A phenylalanine on a β-strand is the landmark of this site on the DUF433 domain-containing protein from Xenococcus sp. PCC 7305, with a short loop and neighbouring helices making up much of the rest. The binder is a 114-residue nanobody, numbered sequentially rather than by an antibody scheme. All structures and effects on binding here are computed predictions, not measurements.

Target sequence: MFSTIKLEDYFDFYSANDIRLKGHRVGIENILDYYLEGYTPEEINGNLPSLSLEEIHATITYYLHNRPQIDTYLADLTEDREQRYQEFYVNPPAIVRKLQAEMARRVTKKR

Starting design: QVQLVESGGGLVQAGGSLRLSCAASGSIENARFAGWYRQAPGKQRELVAAIFFETIIKYADSVKGRFTLSRDNAKNTVYLQMNSLKPEDTAVYYCNVYRGGDYWGQGTQVTVSS

Backbone model:
Amino acid sequence: MFSTIKLEDYFDFYSANDIRLKGHRVGIENILDYYLEGYTPEEINGNLPSLSLEEIHATITYYLHNRPQIDTYLADLTEDREQRYQEFYVNPPAIVRKLQAEMARRVTKKR
Amino acid sequence: QVQLVESGGGLVQAGGSLRLSCAASGSIENARFAGWYRQAPGKQRELVAAIFFETIIKYADSVKGRFTLSRDNAKNTVYLQMNSLKPEDTAVYYCNVYRGGDYWGQGTQVTVSS
């Protein structure tokens, strides 16, 4: 008897902006970034050796079937990372500033 | 701009049922995500049930077979039917909709007594 599997069964959907391969900590964007740069599934597997070719092909197929939705998903992830990078770089969280100041104080008082 | 209002939480004995409702102030049609999270004290928030891309329904393993997610687009409402409730289902349940933006409800307490 052939197994019955849906394409979405390859993924864990954690939130609107967090879709990962089931059983991995790899987000679909990590695979799709390679694919959109022109990498073959075999080349992607070489760069992500913990994944199977089946999982890589499933991700590409899922993308091609849902292209408008996934393109927006990828764009939203890129925009969100750029926003958080700028906020962190320009104005680090207060806890980070306090820890950096505390570490500097400890160095000047201790050997 | 969408506002979400949860209702239907409360205190229930183990084995009982509750139906949570999340009424949106605007359309939830074509939402990337519509569903429910929960957070127990001292624990991380976890996905309970959601509809992704209008058609993909996912449930946490801990609730499969007991909880049923549904929606009514005409009423802009998402429902979570919770059957066979257990004390470990005790949490604040949050509605989340992603549709051109990320929208959250205020949360509704569900308490399951043994």

Round 1 tries F52Y+Y98K+D102E. In the binder, Phe52 of CDR2 rests on target Phe13 and Ser15. Tyr98 of CDR3 lies against target Ala16 and Asn17 and hydrogen-bonds to Asp76, while binder Asp102 has no lasting contact. The predicted effect on binding is roughly neutral, and the starting design stays. The nanobody docks differently, with Tyr52 on target Ala75 and Thr78 and neither Lys98 nor Glu102 engaged, so the tie says little about these edits in the original pose.

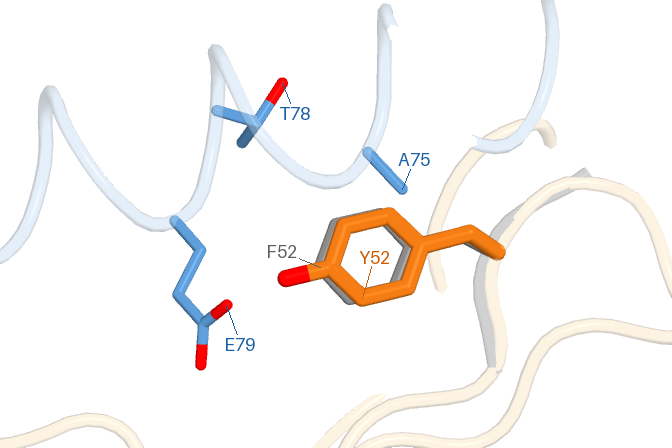
F52Y near target Ala75, Thr78 and Glu79, with the old binder laid onto the new pose (old side chain gray, new one orange, target residues blue). In every panel, a dashed line is a polar contact in that particular model; only those that persist from model to model count as bonds in the text.

Round 2 makes F53Y in CDR2, where Phe53 sits against target Ile19 and Gln69. The edit is predicted to be unfavorable for binding. The variant has no reliable pose, but the added hydroxyl may be costly to bury beside an isoleucine.

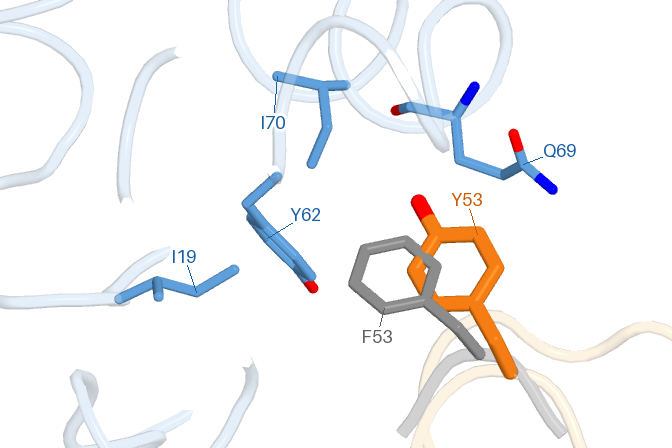
F53Y overlaid on the earlier pose, with target Ile19, Tyr62, Gln69 and Ile70.

Round 3 tests K58G, removing a CDR2 side chain that lies on target Phe13. Note on K58G: predicted binding goes down. The docking becomes uncertain, plausibly because glycine has nothing to replace the lysine's hydrocarbon stem against the ring.

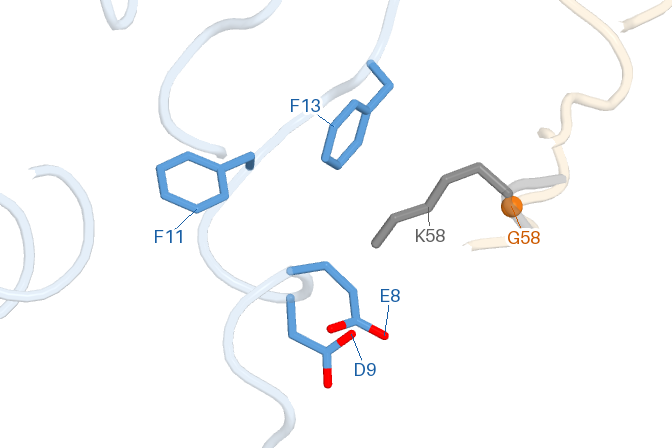
K58G overlaid on the earlier pose, with target Glu8, Asp9, Phe11 and Phe13.

Round 4 tries K58H at the same contact with target Phe13. Predicted affinity for this variant goes down. Again no clear pose emerges. Histidine is shorter than lysine and mostly uncharged, which may suit the nearby target Glu8 and Asp9 less well.

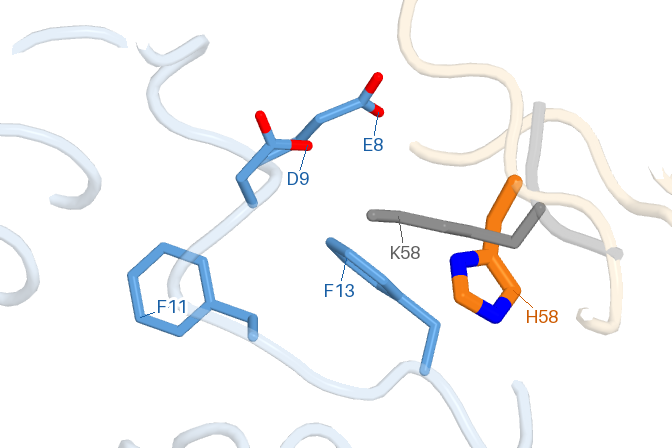
K58H with target Glu8, Asp9, Phe11 and Phe13.

Round 5 combines R32M+F53S+Y98L. Arg32 in CDR1 touches target Ala16 and Tyr73, hydrogen-bonds to Asn17 and forms a salt bridge with Asp76. Binder Phe53 covers target Ile19 and Gln69, and binder Tyr98 meets target Ala16, Asn17 and Asp76. If you make these edits, binding is expected to go down. The variant cannot be placed with confidence. Losing a charge and aromatic surface together could explain this, though no single edit can be blamed.

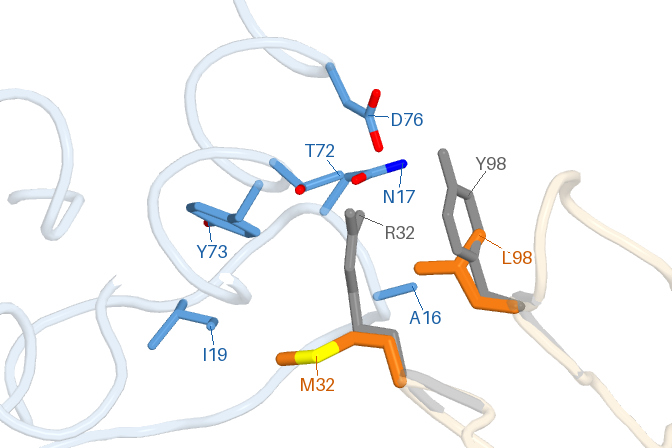
R32M and Y98L overlaid on the earlier pose, with target Ala16, Asn17, Tyr73 and Asp76.

Round 6 applies N30G+I56T+K58R. Asn30 in CDR1 has no stable contact, Ile56 in CDR2 leans on target Glu8 and Phe13, and binder Lys58 shares that ring. The set is a predicted gain for binding and becomes the best design so far. Thr56 keeps the packing and adds a hydrogen bond to target Tyr62. Binder Arg58 lies on target Glu8 and Phe13 and pairs with Asp9, although it also nears the like charge of Lys22. Binder Gly30 grazes target Gln69. Elsewhere in the binder, Phe53 reaches target Tyr62 and Tyr73, and Thr55 hydrogen-bonds to target Asn66. New polar bonds on top of retained packing probably help, but the credit belongs to the set.

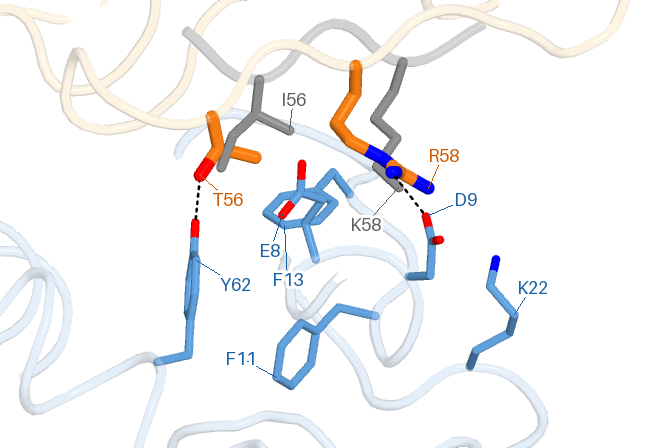
K58R and I56T with target Glu8, Asp9, Phe13, Lys22 and Tyr62.

Round 7 makes F52Y alone, on the ring that covers target Phe13 and Ser15. Its computed effect on binding is negative. No dependable pose results, so a poor fit for the hydroxyl against the strand is only a guess.

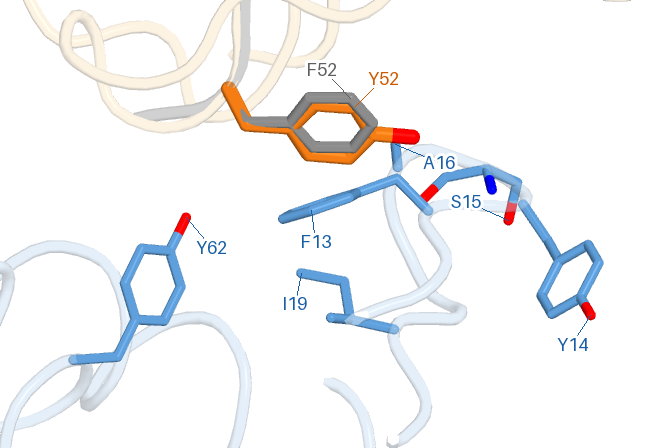
F52Y with target Phe13, Ser15, Ile19 and Tyr62.

Round 8 tries R58L, replacing the arginine that lies on target Glu8 and Phe13 and pairs with Asp9. R58L is modelled as strongly unfavorable for binding. The pose is unresolved. Taken with glycine and histidine, leucine suggests that this position needs length and positive charge, and that hydrophobicity alone is not enough.

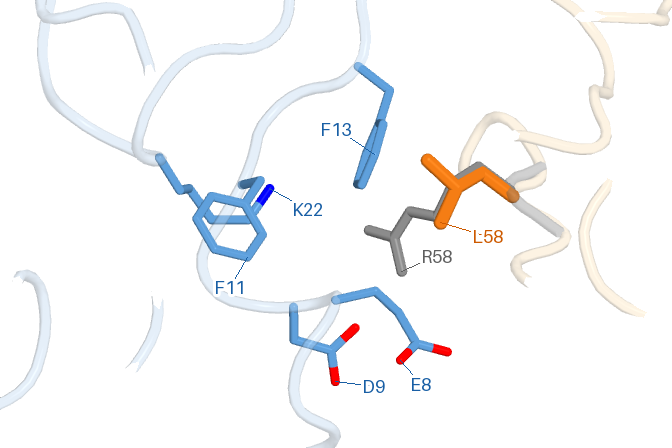
R58L overlaid on the earlier pose, with target Glu8, Asp9, Phe13 and Lys22.

Round 9 tests A31N in CDR1, where Ala31 only brushes target Gln69. Note on A31N: predicted binding goes up sharply, and the edit is carried forward. Asn31 makes the same glancing contact, and the changes appear in other binder residues. Arg32 trades packing on target Ala16 for a hydrogen bond to its backbone and gains contact with Gln69, while binder Phe53 now meets target Asn66. The asparagine may help shape the loop, since its own contact does not explain the gain.

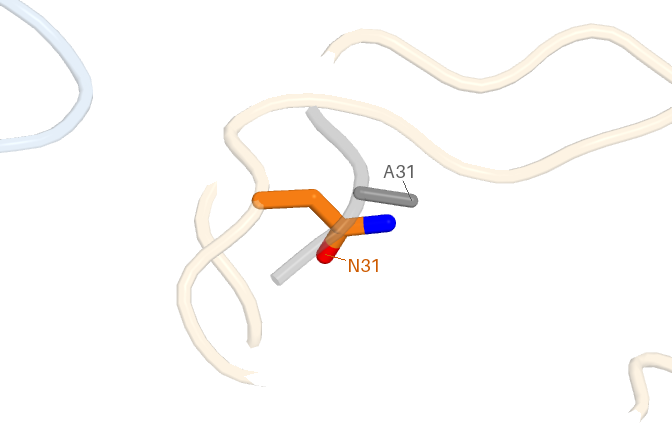
A31N, with no target residue close enough to be drawn.

Round 10 puts F52Y into this new background, where Phe52 rests on target Phe13, Ser15 and Ile19. Predicted affinity drops steeply. Tyr52 keeps those contacts and even adds a hydrogen bond to the backbone of target Ser15, so the contacts do not account for the loss. Stripping water from the hydroxyl may cost more than the bond returns.

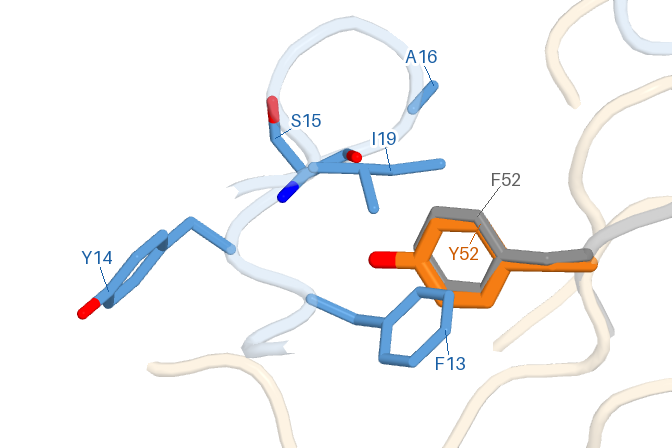
F52Y with target Phe13, Tyr14, Ser15, Ala16 and Ile19.

Round 11 combines R32G+T55Y+Y98T. Binder Arg32 now bonds to target Ala16, Asn17 and Asp76 and runs along Gln69, Thr72 and Tyr73. Thr55 in CDR2 hydrogen-bonds to target Asn66, and binder Tyr98 lies on target Ala16 and Asn17, bonding to the latter. With these edits, binding is expected to fall a long way. Gly32 and Thr98 lose steady contact, and Tyr55 only skims target Asn66. The loss likely reflects this thinner interface, with each edit's share unknown.

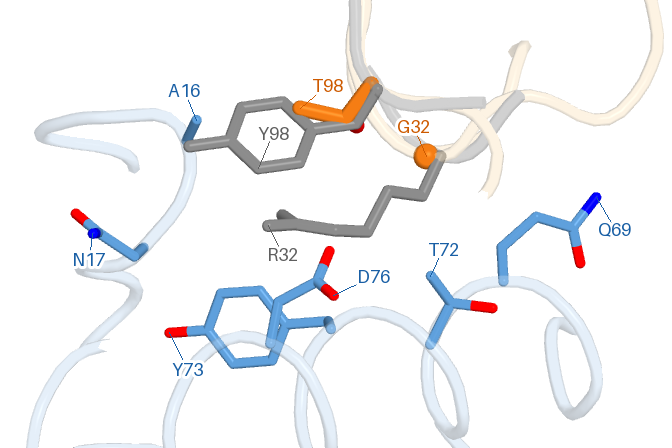
R32G and Y98T with target Ala16, Asn17, Gln69, Thr72, Tyr73 and Asp76.

Round 12 makes N96R in CDR3, where Asn96 lightly touches target Ala16. N96R is a large predicted loss for binding. No trustworthy pose is found, perhaps because arginine is too bulky for the space beside the target's loop.

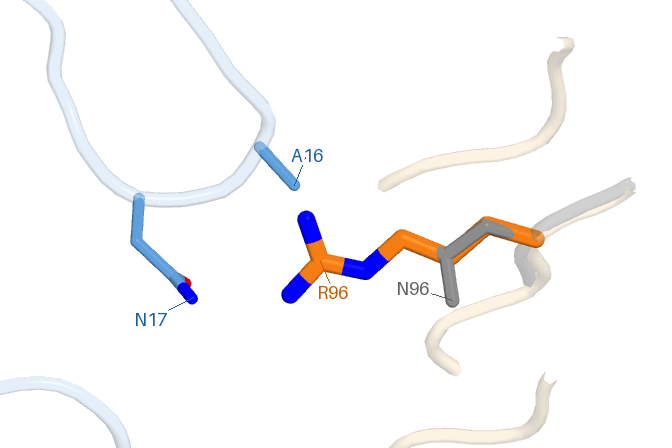
N96R overlaid on the earlier pose, with target Ala16 and Asn17.

Round 13 tries D102E alone, at a CDR3 position with no regular target contact. The predicted effect on binding is positive, and the edit joins the best design so far. Glu102 keeps the charge, adds a methylene and likewise stays clear of the target, so the contacts offer no explanation.

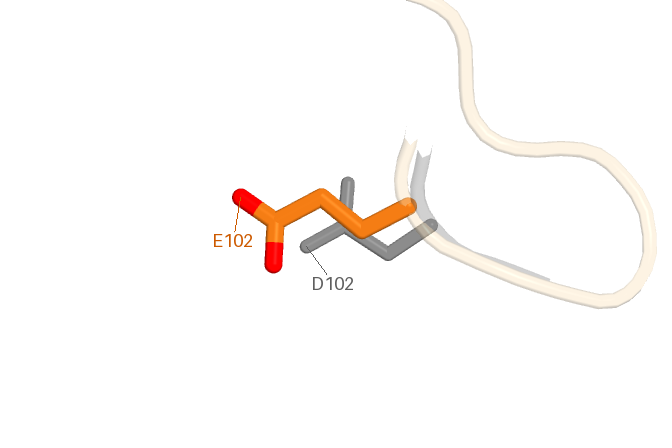
D102E, with no target residue near enough to show.

Round 14 applies F52S+E54Q+R58K, all in CDR2. Phe52 covers target Phe13, Ser15 and Ile19; Glu54 hydrogen-bonds to target Gln69; and Arg58 engages target Asp9 and Phe13. The combination is computed to be highly unfavorable for binding. Its placement is uncertain. Losing the ring is chemically the biggest change, but this round cannot separate it from the milder swaps.

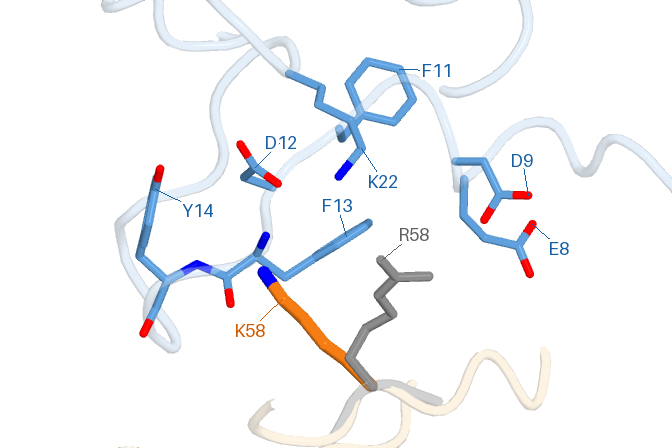
R58K overlaid on the earlier pose, with target Glu8, Asp9, Phe13 and Lys22.

Round 15 tests R32F, on the arginine that links the target's loop at Ala16 and Asn17 to its helix from Gln69 to Asp76. Note on R32F: modelled binding goes down sharply. Phe32 still lies against target Ala16, Gln69, Thr72, Tyr73 and Asp76, but the salt bridge and hydrogen bonds are gone. The binder's framework Tyr37 also loses its bond to the target Ala16 backbone, and binder Tyr98 its bond to target Asn17. Packing apparently cannot stand in for this polar network.

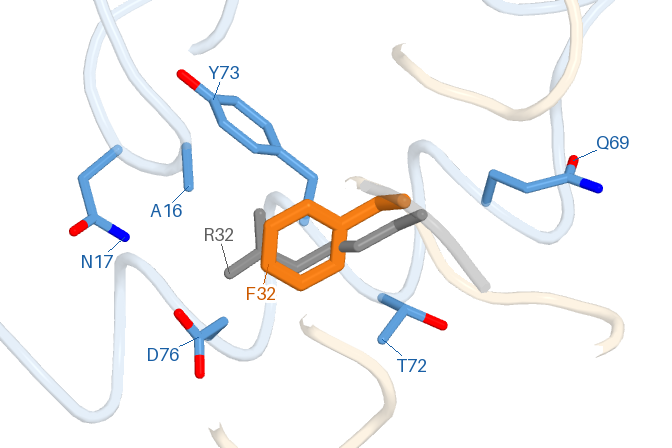
R32F with target Ala16, Asn17, Gln69, Thr72, Tyr73 and Asp76.

Round 16 makes F33K in CDR1, where Phe33 sits on target Ala16. Predicted affinity for the variant falls greatly. It settles into no convincing pose, and a charge is probably a poor partner for the alanine's methyl group.

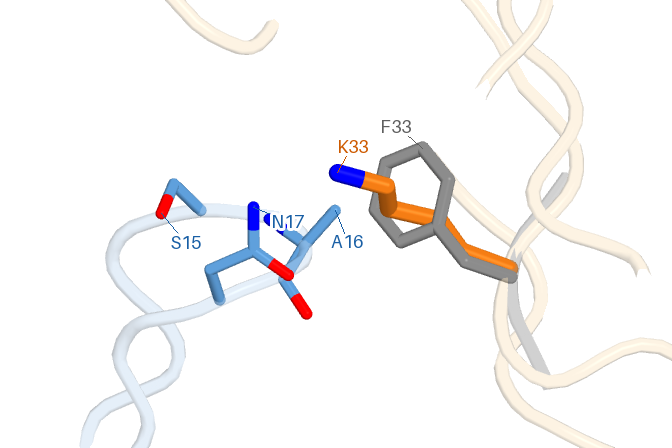
F33K overlaid on the earlier pose, with target Ser15, Ala16 and Asn17.

Round 17 tries F33A at the same contact with target Ala16. If you make F33A, binding is expected to drop heavily. Ala33 still touches that alanine, but its neighbours shift. Binder Arg32 leaves target Gln69, gaining packing on Ala16 and a bond to the Thr72 backbone. Binder Tyr37 loses its bond to target Ala16, and binder Phe52 comes off target Ile19. Together with the lysine result, this suggests that the ring braces the surrounding side chains.

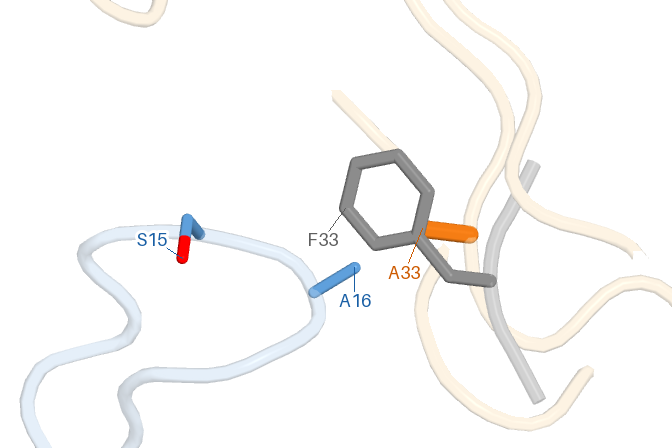
F33A with target Ser15 and Ala16.

The best design overall is the one from round 13, carrying N30G+A31N+I56T+K58R+D102E. It is predicted to bind far better than the start, and its interface is modelled with confidence.

Final design: QVQLVESGGGLVQAGGSLRLSCAASGSIEGNRFAGWYRQAPGKQRELVAAIFFETTIRYADSVKGRFTLSRDNAKNTVYLQMNSLKPEDTAVYYCNVYRGGEYWGQGTQVTVSS

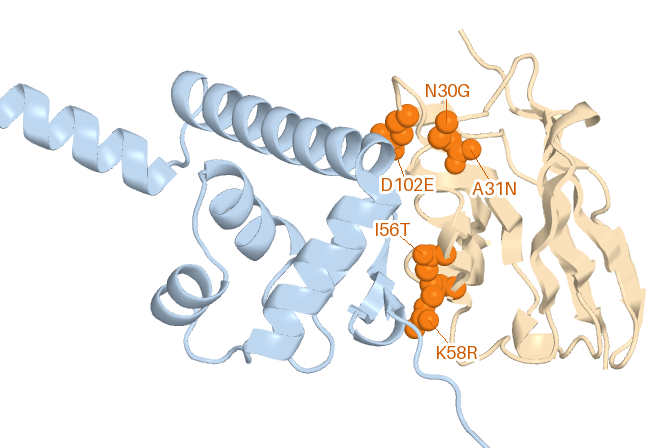
The whole final complex, with the target pale blue, the binder pale orange and the side chains that differ from the start as orange spheres.

The predictions favor a binder with an aromatic centre flanked by arginines. Position 32 wants arginine, which pairs with target Asp76 and hydrogen-bonds to the Ala16 and Asn17 loop, where binder Tyr37 and Tyr98 also bond. Position 58 wants a long, positive side chain that can lie on target Phe13 and reach Asp9. Phenylalanine is preferred at binder position 33 over target Ala16, at 52 over target Phe13, Ser15 and Ile19, and at 53 against target Ile19 and the helical face from Tyr62 to Tyr73. Small polar groups complete CDR2, with Glu54, Thr55 and Thr56 bonding to target Gln69, Asn66 and Tyr62 respectively, though none is tested alone. Binder Asn31 and Glu102 are favored for reasons that seem indirect. The predictions argue against hydroxyls on the rings at binder positions 52 and 53, a small or charged residue at 33, a short or uncharged one at 58, arginine at 96, and giving up the arginine at 32.